# Design review: a minibinder for an NAD-dependent epimerase/dehydratase

The surface the binder covers consists of an exposed strand edge, a neighbouring helix and the loops at either end of that strand. It belongs to an NAD-dependent epimerase/dehydratase domain-containing protein from Acidobacteriota. The 94-residue minibinder pairs its third strand with the target's strand and lays its second helix against the target's helix.

Target sequence: MYPLSLRFFNVYGPRQDPSSPYSGVLSLFMKHLLARNSPTIFGDGEQSRDFTYVEDVAELCVKAAHARGVEGKMYNAGNGGRYTLNFLWNALQKMEGIRIPARYEAPRAGDVRHSQADISAAVAELGHAPRFSIEEGLRRTLEWYRREG

Starting design: MKKIEIDKENVKKAKIYQKKLKDGRSLLIGIILYSDGSYQILIAKVEPEELKEQIKLFKELFKPAEENGNLDVHFIEEDEDEEEIIKKLIFKVE

The two are predicted to dock like this:
């Protein structure tokens, strides 16, 4: 049996290590938020990304392991939403009840301004059904960092 | 049917995991972390009689992602459901 392949962009959630060199922007934002200092945004903060909560990733992986007739296929997976870095930083500040301006620096070479996964094939063929809004995913992840950090 | 491709020049980490399930089948999970922070996850639920061939296939597919020799298959010993296992594994690759 040939396995199927899933591609995820910007995964976030509990247990993501913000000190890892591979950590995504949300884990870094939450680290800075809880330390009460400014994160750095490379660009104007209006760049946007699709963020996928780790429980939605795990649920799709289980569905994929049980799927039939999809052997050897490749799927982009994600939430299907798109959020600016400024939106995310503002949402986190609101959740913590503080205001800390981000520092803005020049965009890094190769950074894409907007990125969003086309998940239509995973929805149609694997039954992909993201359950977690960005607000709920942020809330659960921040609560985990508060407890464990 | 398109073959699974791995972008070997951009791989940062790659690991293969195996969990034996209560029904006697095995869950094989291959996780690749790319330099842009994205993940590629290969997953299969395999019958016991197919397990050795499926492990060989995962190792062959992941060989371009691992330059320093054979990939080890990590056994998952925890008695947890599949979803909880995967939630914990995603960020362990980082």
């Amino acid at each position: 049996m040939y396995p199927l392949s899933l591609r995820f962009f910007n995964v976030y959630g509990p247990r993501q290590d913000p000190s890892s060199p591979y950590s995504g922007v949300l884990s870094l934002f939450m680290k800075h938020l809880l330390a009460r200092n400014s994160p750095t945004i490379f660009g104007d903060g209006e760049q946007s990304r699709d963020f996928t909560y780790v429980e939605d990733v795990a649920e799709l992986c289980v569905k994929a392991a049980h799927a039939r007739g999809v052997e050897g296929k490749m799927y982009n997976a994600g939430n299907g939403g798109r959020y600016t870095l400024n939106f995310l930083w503002n949402a986190l500040q609101k959740m913590e009840g503080i205001r800390i301006p981000a520092r803005y620096e020049a965009p890094r070479a190769g950074d894409v301004r907007h990125s969003q996964a086309d998940i239509s094939a995973a929805v149609a063929e694997l039954g992909h059904a993201p359950r977690f809004s960005i607000e709920e995913g942020l809330r659960r992840t921040l609560e985990w960092y508060r407890r464990e950090g | 049917m398109k073959k699974i491709e791995i972008d070997k020049e951009n791989v940062k980490k790659a690991k293969i995991y195996q969990k034996k399930l209560k029904d006697g089948r095995s869950l094989l999970i291959g996780i690749i972390l790319y330099s842009d922070g994205s993940y590629q996850i290969l997953i299969a639920k395999v019958e016991p009689e197919e397990l050795k061939e499926q492990i060989k296939l995962f190792k062959e597919l992941f060989k371009p992602a691992e330059e320093n020799g054979n990939l080890d298959v990590h056994f998952i010993e925890e008695d947890e459901d599949e979803e909880e296992i995967i939630k914990k594994l995603i960020f362990k690759v980082e």

All structures and effects on binding are computed estimates, presumably reasonable but never measured. Every replacement is made in the template, meaning the best binder design so far.

## Variant 1

Checked in silico, Asp36 to Glu, Leu42 to Phe and Glu94 to Ser look like a wash. The longer Glu36 reaches from its loop to form a salt bridge with target Arg7, while Phe42 rests on target Ser5 as leucine does. At the binder's tail, Ser94 gives up a hydrogen bond to target Gln16 and contact with Tyr22. Gain and loss may cancel, and the starting design remains the template.

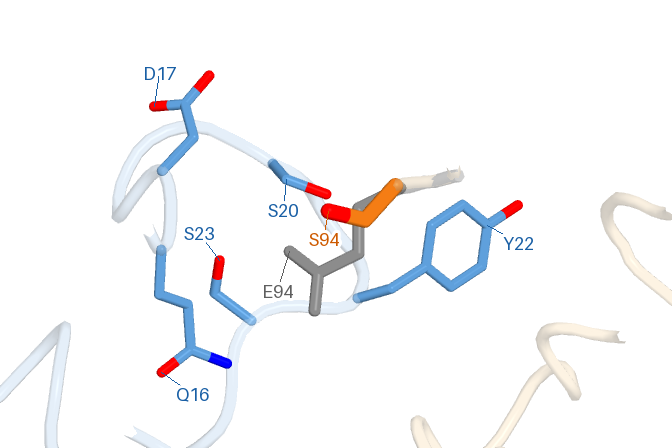
Glu94 to Ser near target Gln16, Ser20 and Tyr22, with the old side chain gray, the new one orange and target residues blue. Only one of the repeated predictions is pictured each time, with dashes for its possible hydrogen bonds; the discussion ignores those that don't recur across predictions.

## Variant 2

The variant with Ile4 to Phe, Ser38 to Leu and Phe91 to Met shows reduced predicted binding. Leu38 lacks the hydroxyl that bonds to target Arg7, and Met91, in the binder's final loop, loses target Tyr12 and Pro14. Phe4 trades target Leu4 for Gly72 and Met74. Any of these could contribute, and none is kept.

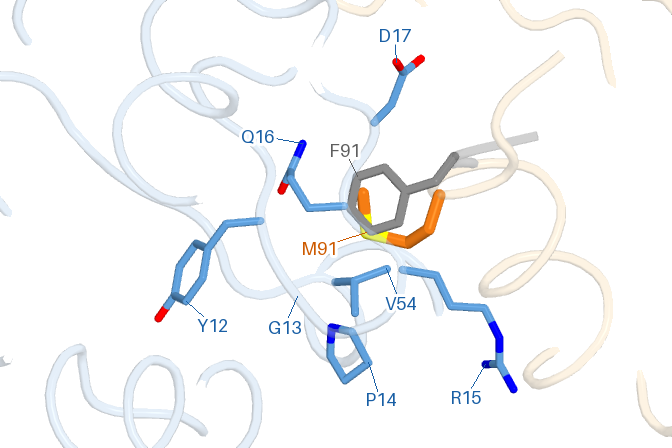
Phe91 to Met beside target Tyr12, Pro14 and Val54.

## Variant 3

Against the target, Ile43 to Val and Lys45 to Val make for a better predicted binder. Both sit on the pairing strand. Val43 keeps its backbone bond to target Leu4 and its contacts with Ala64 and Ala65, but leaves Cys61. Val45 exchanges a hydrogen bond to target His66 for packing against Ala65. Compact, strand-favoring valines may fit better beside this helix, though neither is tested alone. This becomes the template.

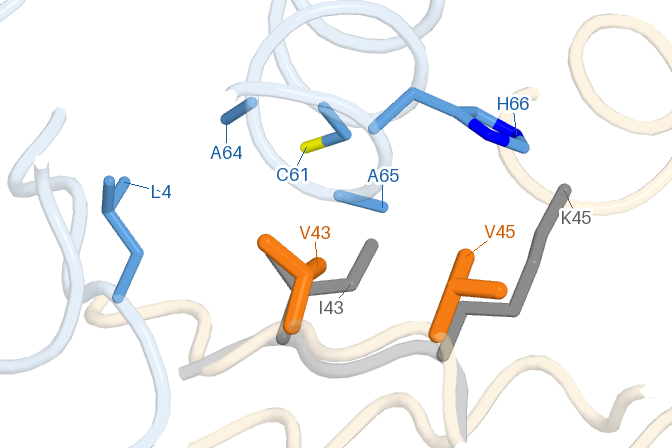
Ile43 to Val and Lys45 to Val beside target Ala64, Ala65 and His66.

## Variant 4

Changing Ile4 to Val, Glu5 to Arg and Tyr34 to Arg has essentially no effect on predicted binding. Val4 leaves target Tyr2 and Pro3 for Met74, and binder residue 5 remains peripheral. Arg34 lies against target Arg7 with no evident net cost from the like charges. The template stands.

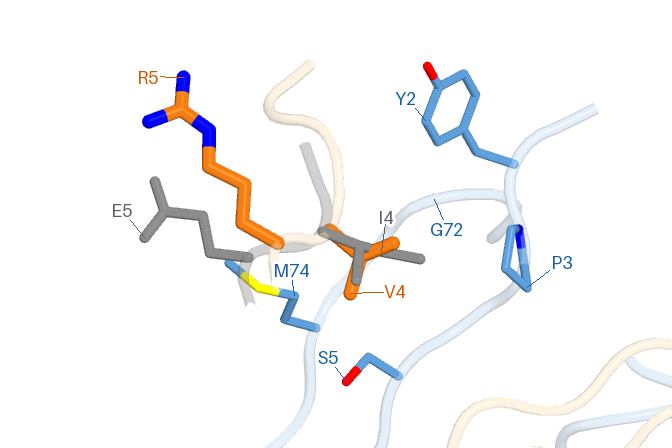
Ile4 to Val and Glu5 to Arg near target Pro3, Ser5 and Met74.

## Variant 5

In silico, Ile4 to Arg with Lys12 to Ile looks neutral. Arg4 loses the packing against target Tyr2, Pro3 and Ser5, while Ile12 preserves contact with target Tyr22. The packing from binder position 4 therefore seems dispensable. Neither replacement is kept.

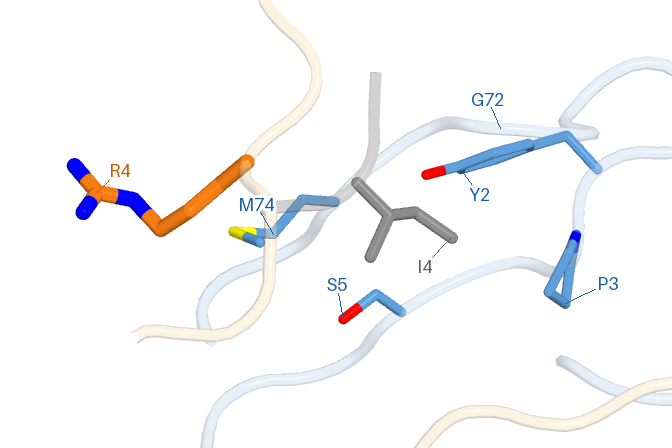
Ile4 to Arg near target Tyr2, Pro3 and Ser5.

## Variant 6

The variant with Leu21 to Tyr, Gln54 to Ile and Glu83 to Lys shows about the same modelled binding. Lys83 escapes repulsion from target Glu59 and pairs with Glu55, but turns a salt bridge with target Arg131 into a meeting of like charges. This mixed patch may suit either charge. Ile54 drops a hydrogen bond to the backbone of target Met1, binder Glu50 supplies one, and Tyr21 stays marginal. The template is unchanged.

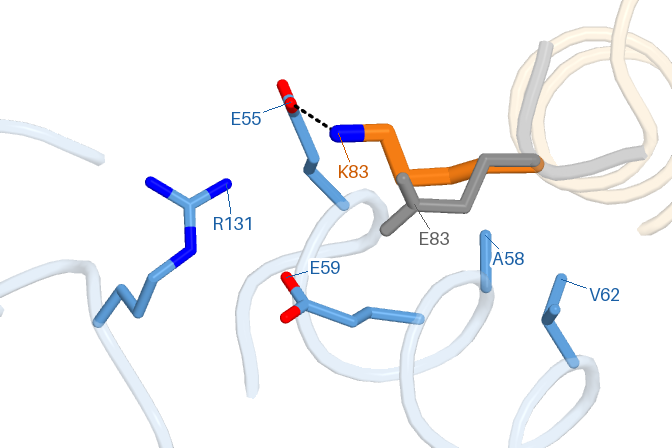
Glu83 to Lys among target Glu55, Glu59 and Arg131.

## Variant 7

Ile4 to Glu, Leu27 to Gly and Glu94 to Tyr make for a worse predicted binder. Tyr94 gains hydrogen bonds to target Gln16 and Ser23. Glu4 sheds its packing, but so does arginine in the neutral variant 5. Leu27 only grazes the target, so glycine may instead do harm by loosening the binder's second strand. The variant is set aside.

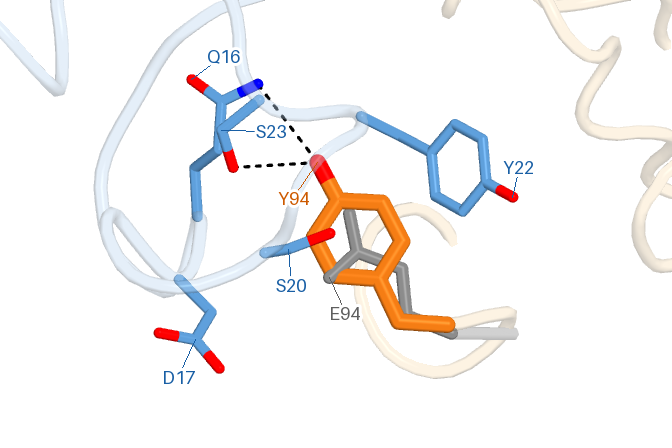
Glu94 to Tyr near target Gln16, Asp17 and Ser23.

## Variant 8

Changing Tyr39 to Arg, Ala44 to Arg and Glu94 to Gln improves predicted binding. The template's Glu94 only brushes target Asp17 and Ser20, whereas Gln94 bonds to the backbone of target Arg15 and Asp17 and, through its own backbone, to Ser20. Removing a negative charge near Asp17 plausibly lets the tail settle. Arg44 adds contact with target Met1 despite nearby Arg68, and Arg39 keeps the strand pairing but loses target Val11. The three share the credit and enter the template.

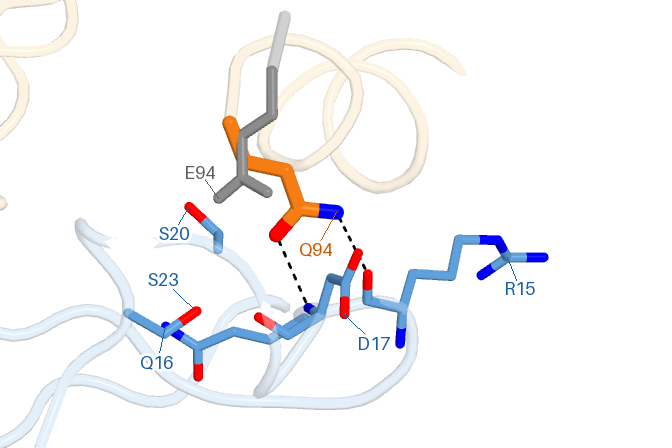
Glu94 to Gln beside target Arg15, Asp17 and Ser20.

## Variant 9

Checked computationally, Arg39 to Gln with Arg44 to Phe looks like a downgrade. Gln39 retains the backbone bond to target Phe8, and Phe44 still covers target Met1 and Pro3, so the local contacts explain little. Elsewhere, hydrogen bonds to the backbone of target Met1 and Arg15 disappear. Both arginines stay.

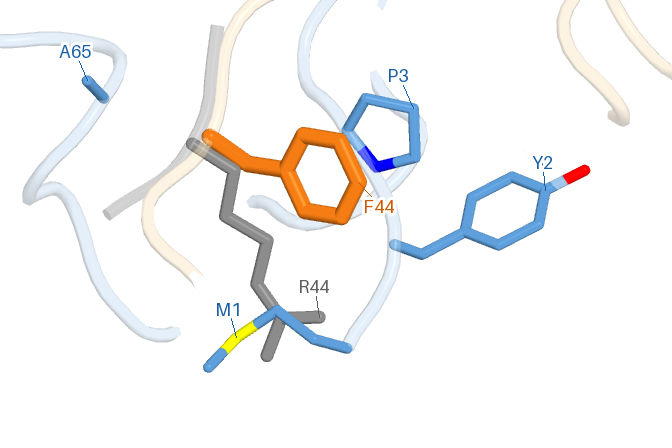
Arg44 to Phe beside target Met1 and Pro3.

## Variant 10

The Leu42 to Val and Leu61 to Arg variant shows weaker computed binding. Val42 still meets target Pro3 and Ser5, but Arg61, on the binder's first helix, keeps target Tyr2 and loses Pro3. The leucines, which are retained, probably give that proline better nonpolar cover.

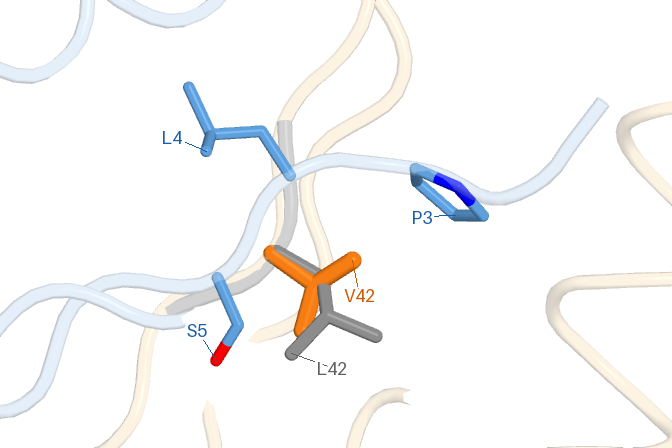
Leu42 to Val beside target Pro3, Leu4 and Ser5.

## Variant 11

Ile4 to Val, Arg39 to Glu and Phe91 to Glu make for a poorer binder in the prediction. Phe91 nestles among target Val11, Tyr12, Gly13, Arg15, Gln16 and Val54, while Glu91 touches only Pro14. A carboxylate likely suits this pocket badly. Val4 also loses target Pro3, and Glu39 reverses a charge while staying paired, so the blame is uncertain. The template holds.

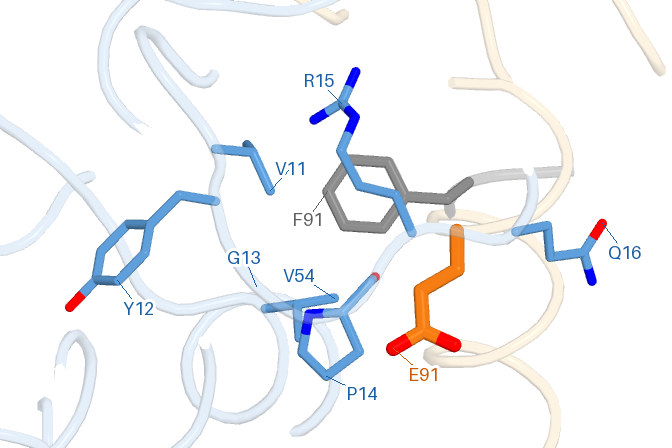
Phe91 to Glu near target Val11, Pro14 and Val54.

## Variant 12

Changing Lys88 to Glu and Phe91 to Leu is predicted to weaken binding. Glu88 removes a like charge beside target Arg15 but forms no lasting contact. Leu91 loses target Tyr12 and Arg15, and the binder's tail lets go of target Ser20. Hydrophobicity alone may not substitute for the broad ring. Neither replacement carries forward.

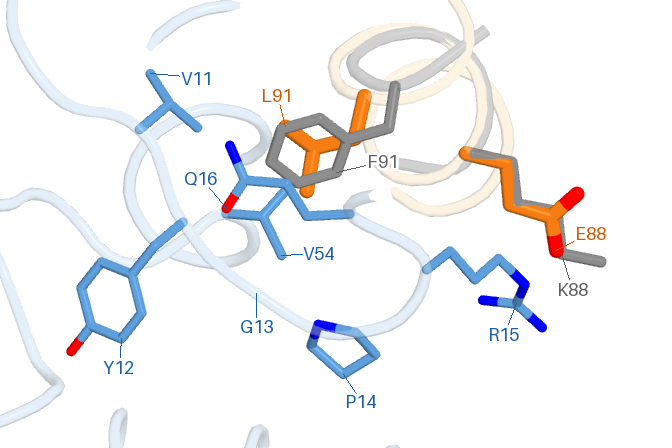
Phe91 to Leu and Lys88 to Glu near target Tyr12, Arg15 and Gln16.

## Variant 13

In silico, Ser38 to Glu with Phe91 to Val looks like a step down. Glu38 makes a salt bridge with target Arg7 in place of a hydrogen bond, and leaves Phe9. Val91 reaches only target Gln16 and Val54, probably underfilling the pocket. The template stays.

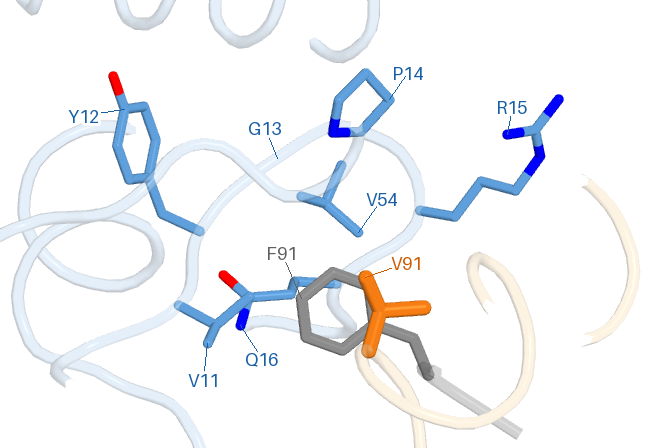
Phe91 to Val near target Val11, Gln16 and Val54.

## Variant 14

The variant with Leu27 to Val, Arg39 to Tyr and Val43 to Arg shows greatly reduced predicted binding. Arg43 stays paired with target Leu4 but loses Ala64, and binder Val45 loses its backbone bond and packing with target Ala65. A long, charged side chain may pry the strand from the helix. Val27 is out of contact, and Tyr39 regains target Val11 while undoing part of variant 8. All are discarded.

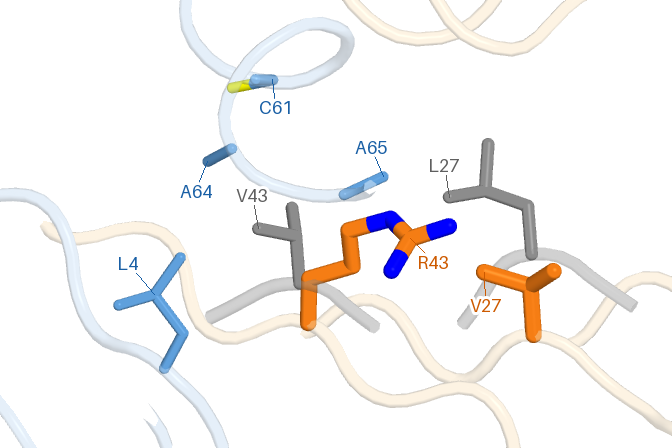
Val43 to Arg and Leu27 to Val near target Leu4, Ala64 and Ala65.

## Variant 15

Val45 to Tyr, Ile90 to Val and Phe91 to Asn make for a worse modelled binder. Tyr45 loses backbone bonds to target Ala65 and Arg68, and binder Val43 unpairs from target Leu4. Asn91 swaps most of the ring's packing for hydrogen bonds to target Gly13, Pro14 and Gln16, while Val90 adds target Val11. These gains apparently fall short, and the template remains.

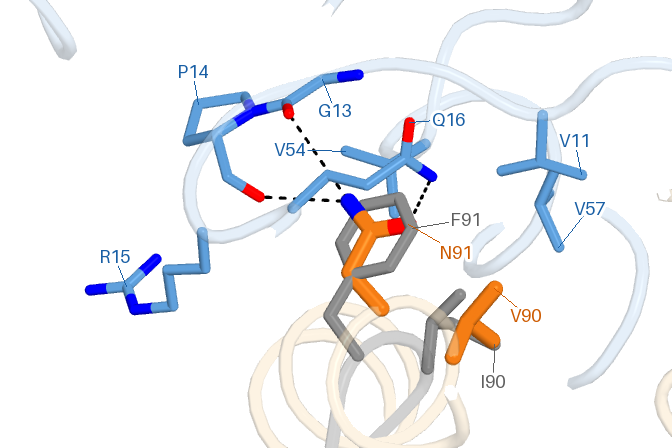
Phe91 to Asn and Ile90 to Val near target Val11, Gly13 and Gln16.

## Variant 16

Changing Leu33 to Trp, Val43 to Phe and Glu83 to Met sharply weakens predicted binding. Phe43 adds contacts with target Leu4, Leu6 and Cys61, which may reflect crowding more than fit. Trp33 also loses target Tyr22, and Met83 forfeits the salt bridge with target Arg131. None is adopted.

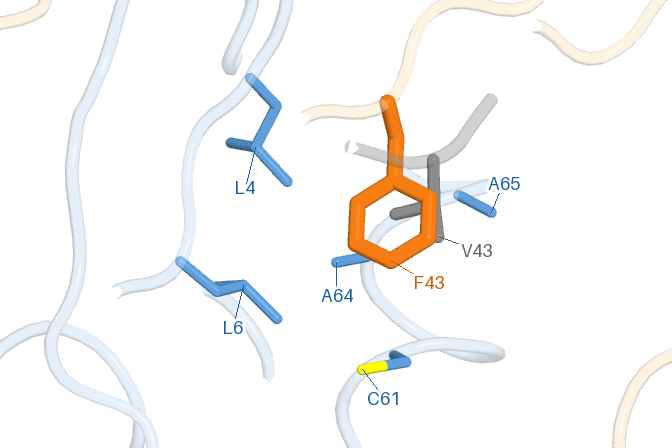
Val43 to Phe among target Leu4, Leu6, Cys61 and Ala64.

## Variant 17

Checked in silico, Tyr34 to Gln, Ser38 to Phe and Ile41 to Phe look like a downgrade. Gln34 and Phe38 largely release target Arg7. Phe41 keeps its backbone bond to target Leu6 but loses Cys61, perhaps because the ring fits poorly between strand and helix. The template is kept.

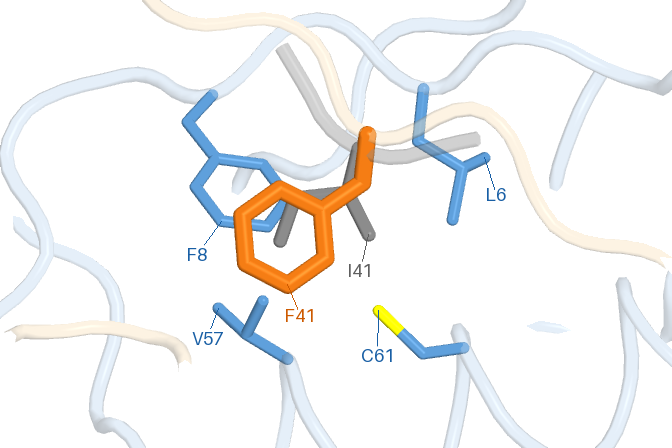
Ile41 to Phe near target Leu6, Phe8 and Cys61.

## What the predictions favor

The best design is variant 8, carrying Tyr39 to Arg, Ile43 to Val, Ala44 to Arg, Lys45 to Val and Glu94 to Gln. It is predicted to bind better than the start, and its interface is modelled with confidence.

Final sequence: MKKIEIDKENVKKAKIYQKKLKDGRSLLIGIILYSDGSRQILVRVVEPEELKEQIKLFKELFKPAEENGNLDVHFIEEDEDEEEIIKKLIFKVQ

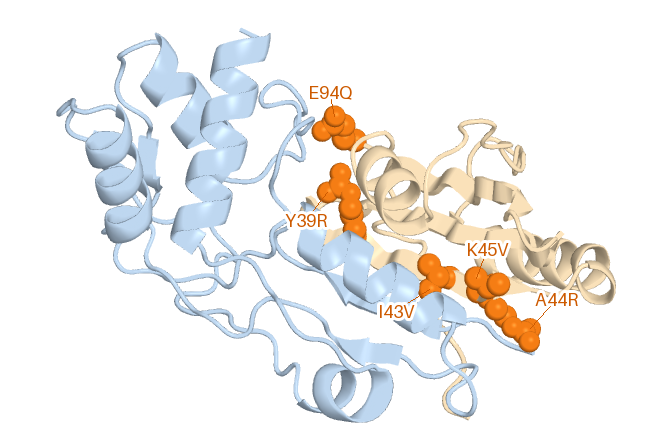
The final complex, with the target pale blue, the binder pale orange and side chains that differ from the start as orange spheres.

The predictions favor a binder strand whose positions 39, 41 and 43 pair with target Phe8, Leu6 and Leu4. Branched aliphatic side chains suit the face toward the target helix: isoleucine at 41 and valine at 43 and 45. The target loop after the strand is best served by binder Phe91 and a neutral, hydrogen-bonding Gln94. The predictions also support keeping the binder's arginines at 39 and 44, leucines at 42 and 61, and small, polar Ser38. Binder positions 4 and 83 appear more tolerant.

Because replacements come in groups, these preferences are inferences. The clearest things to avoid are a large side chain at binder position 43, shared by both of the steepest predicted losses, and removal of the ring at 91, which accompanies weaker predicted binding every time.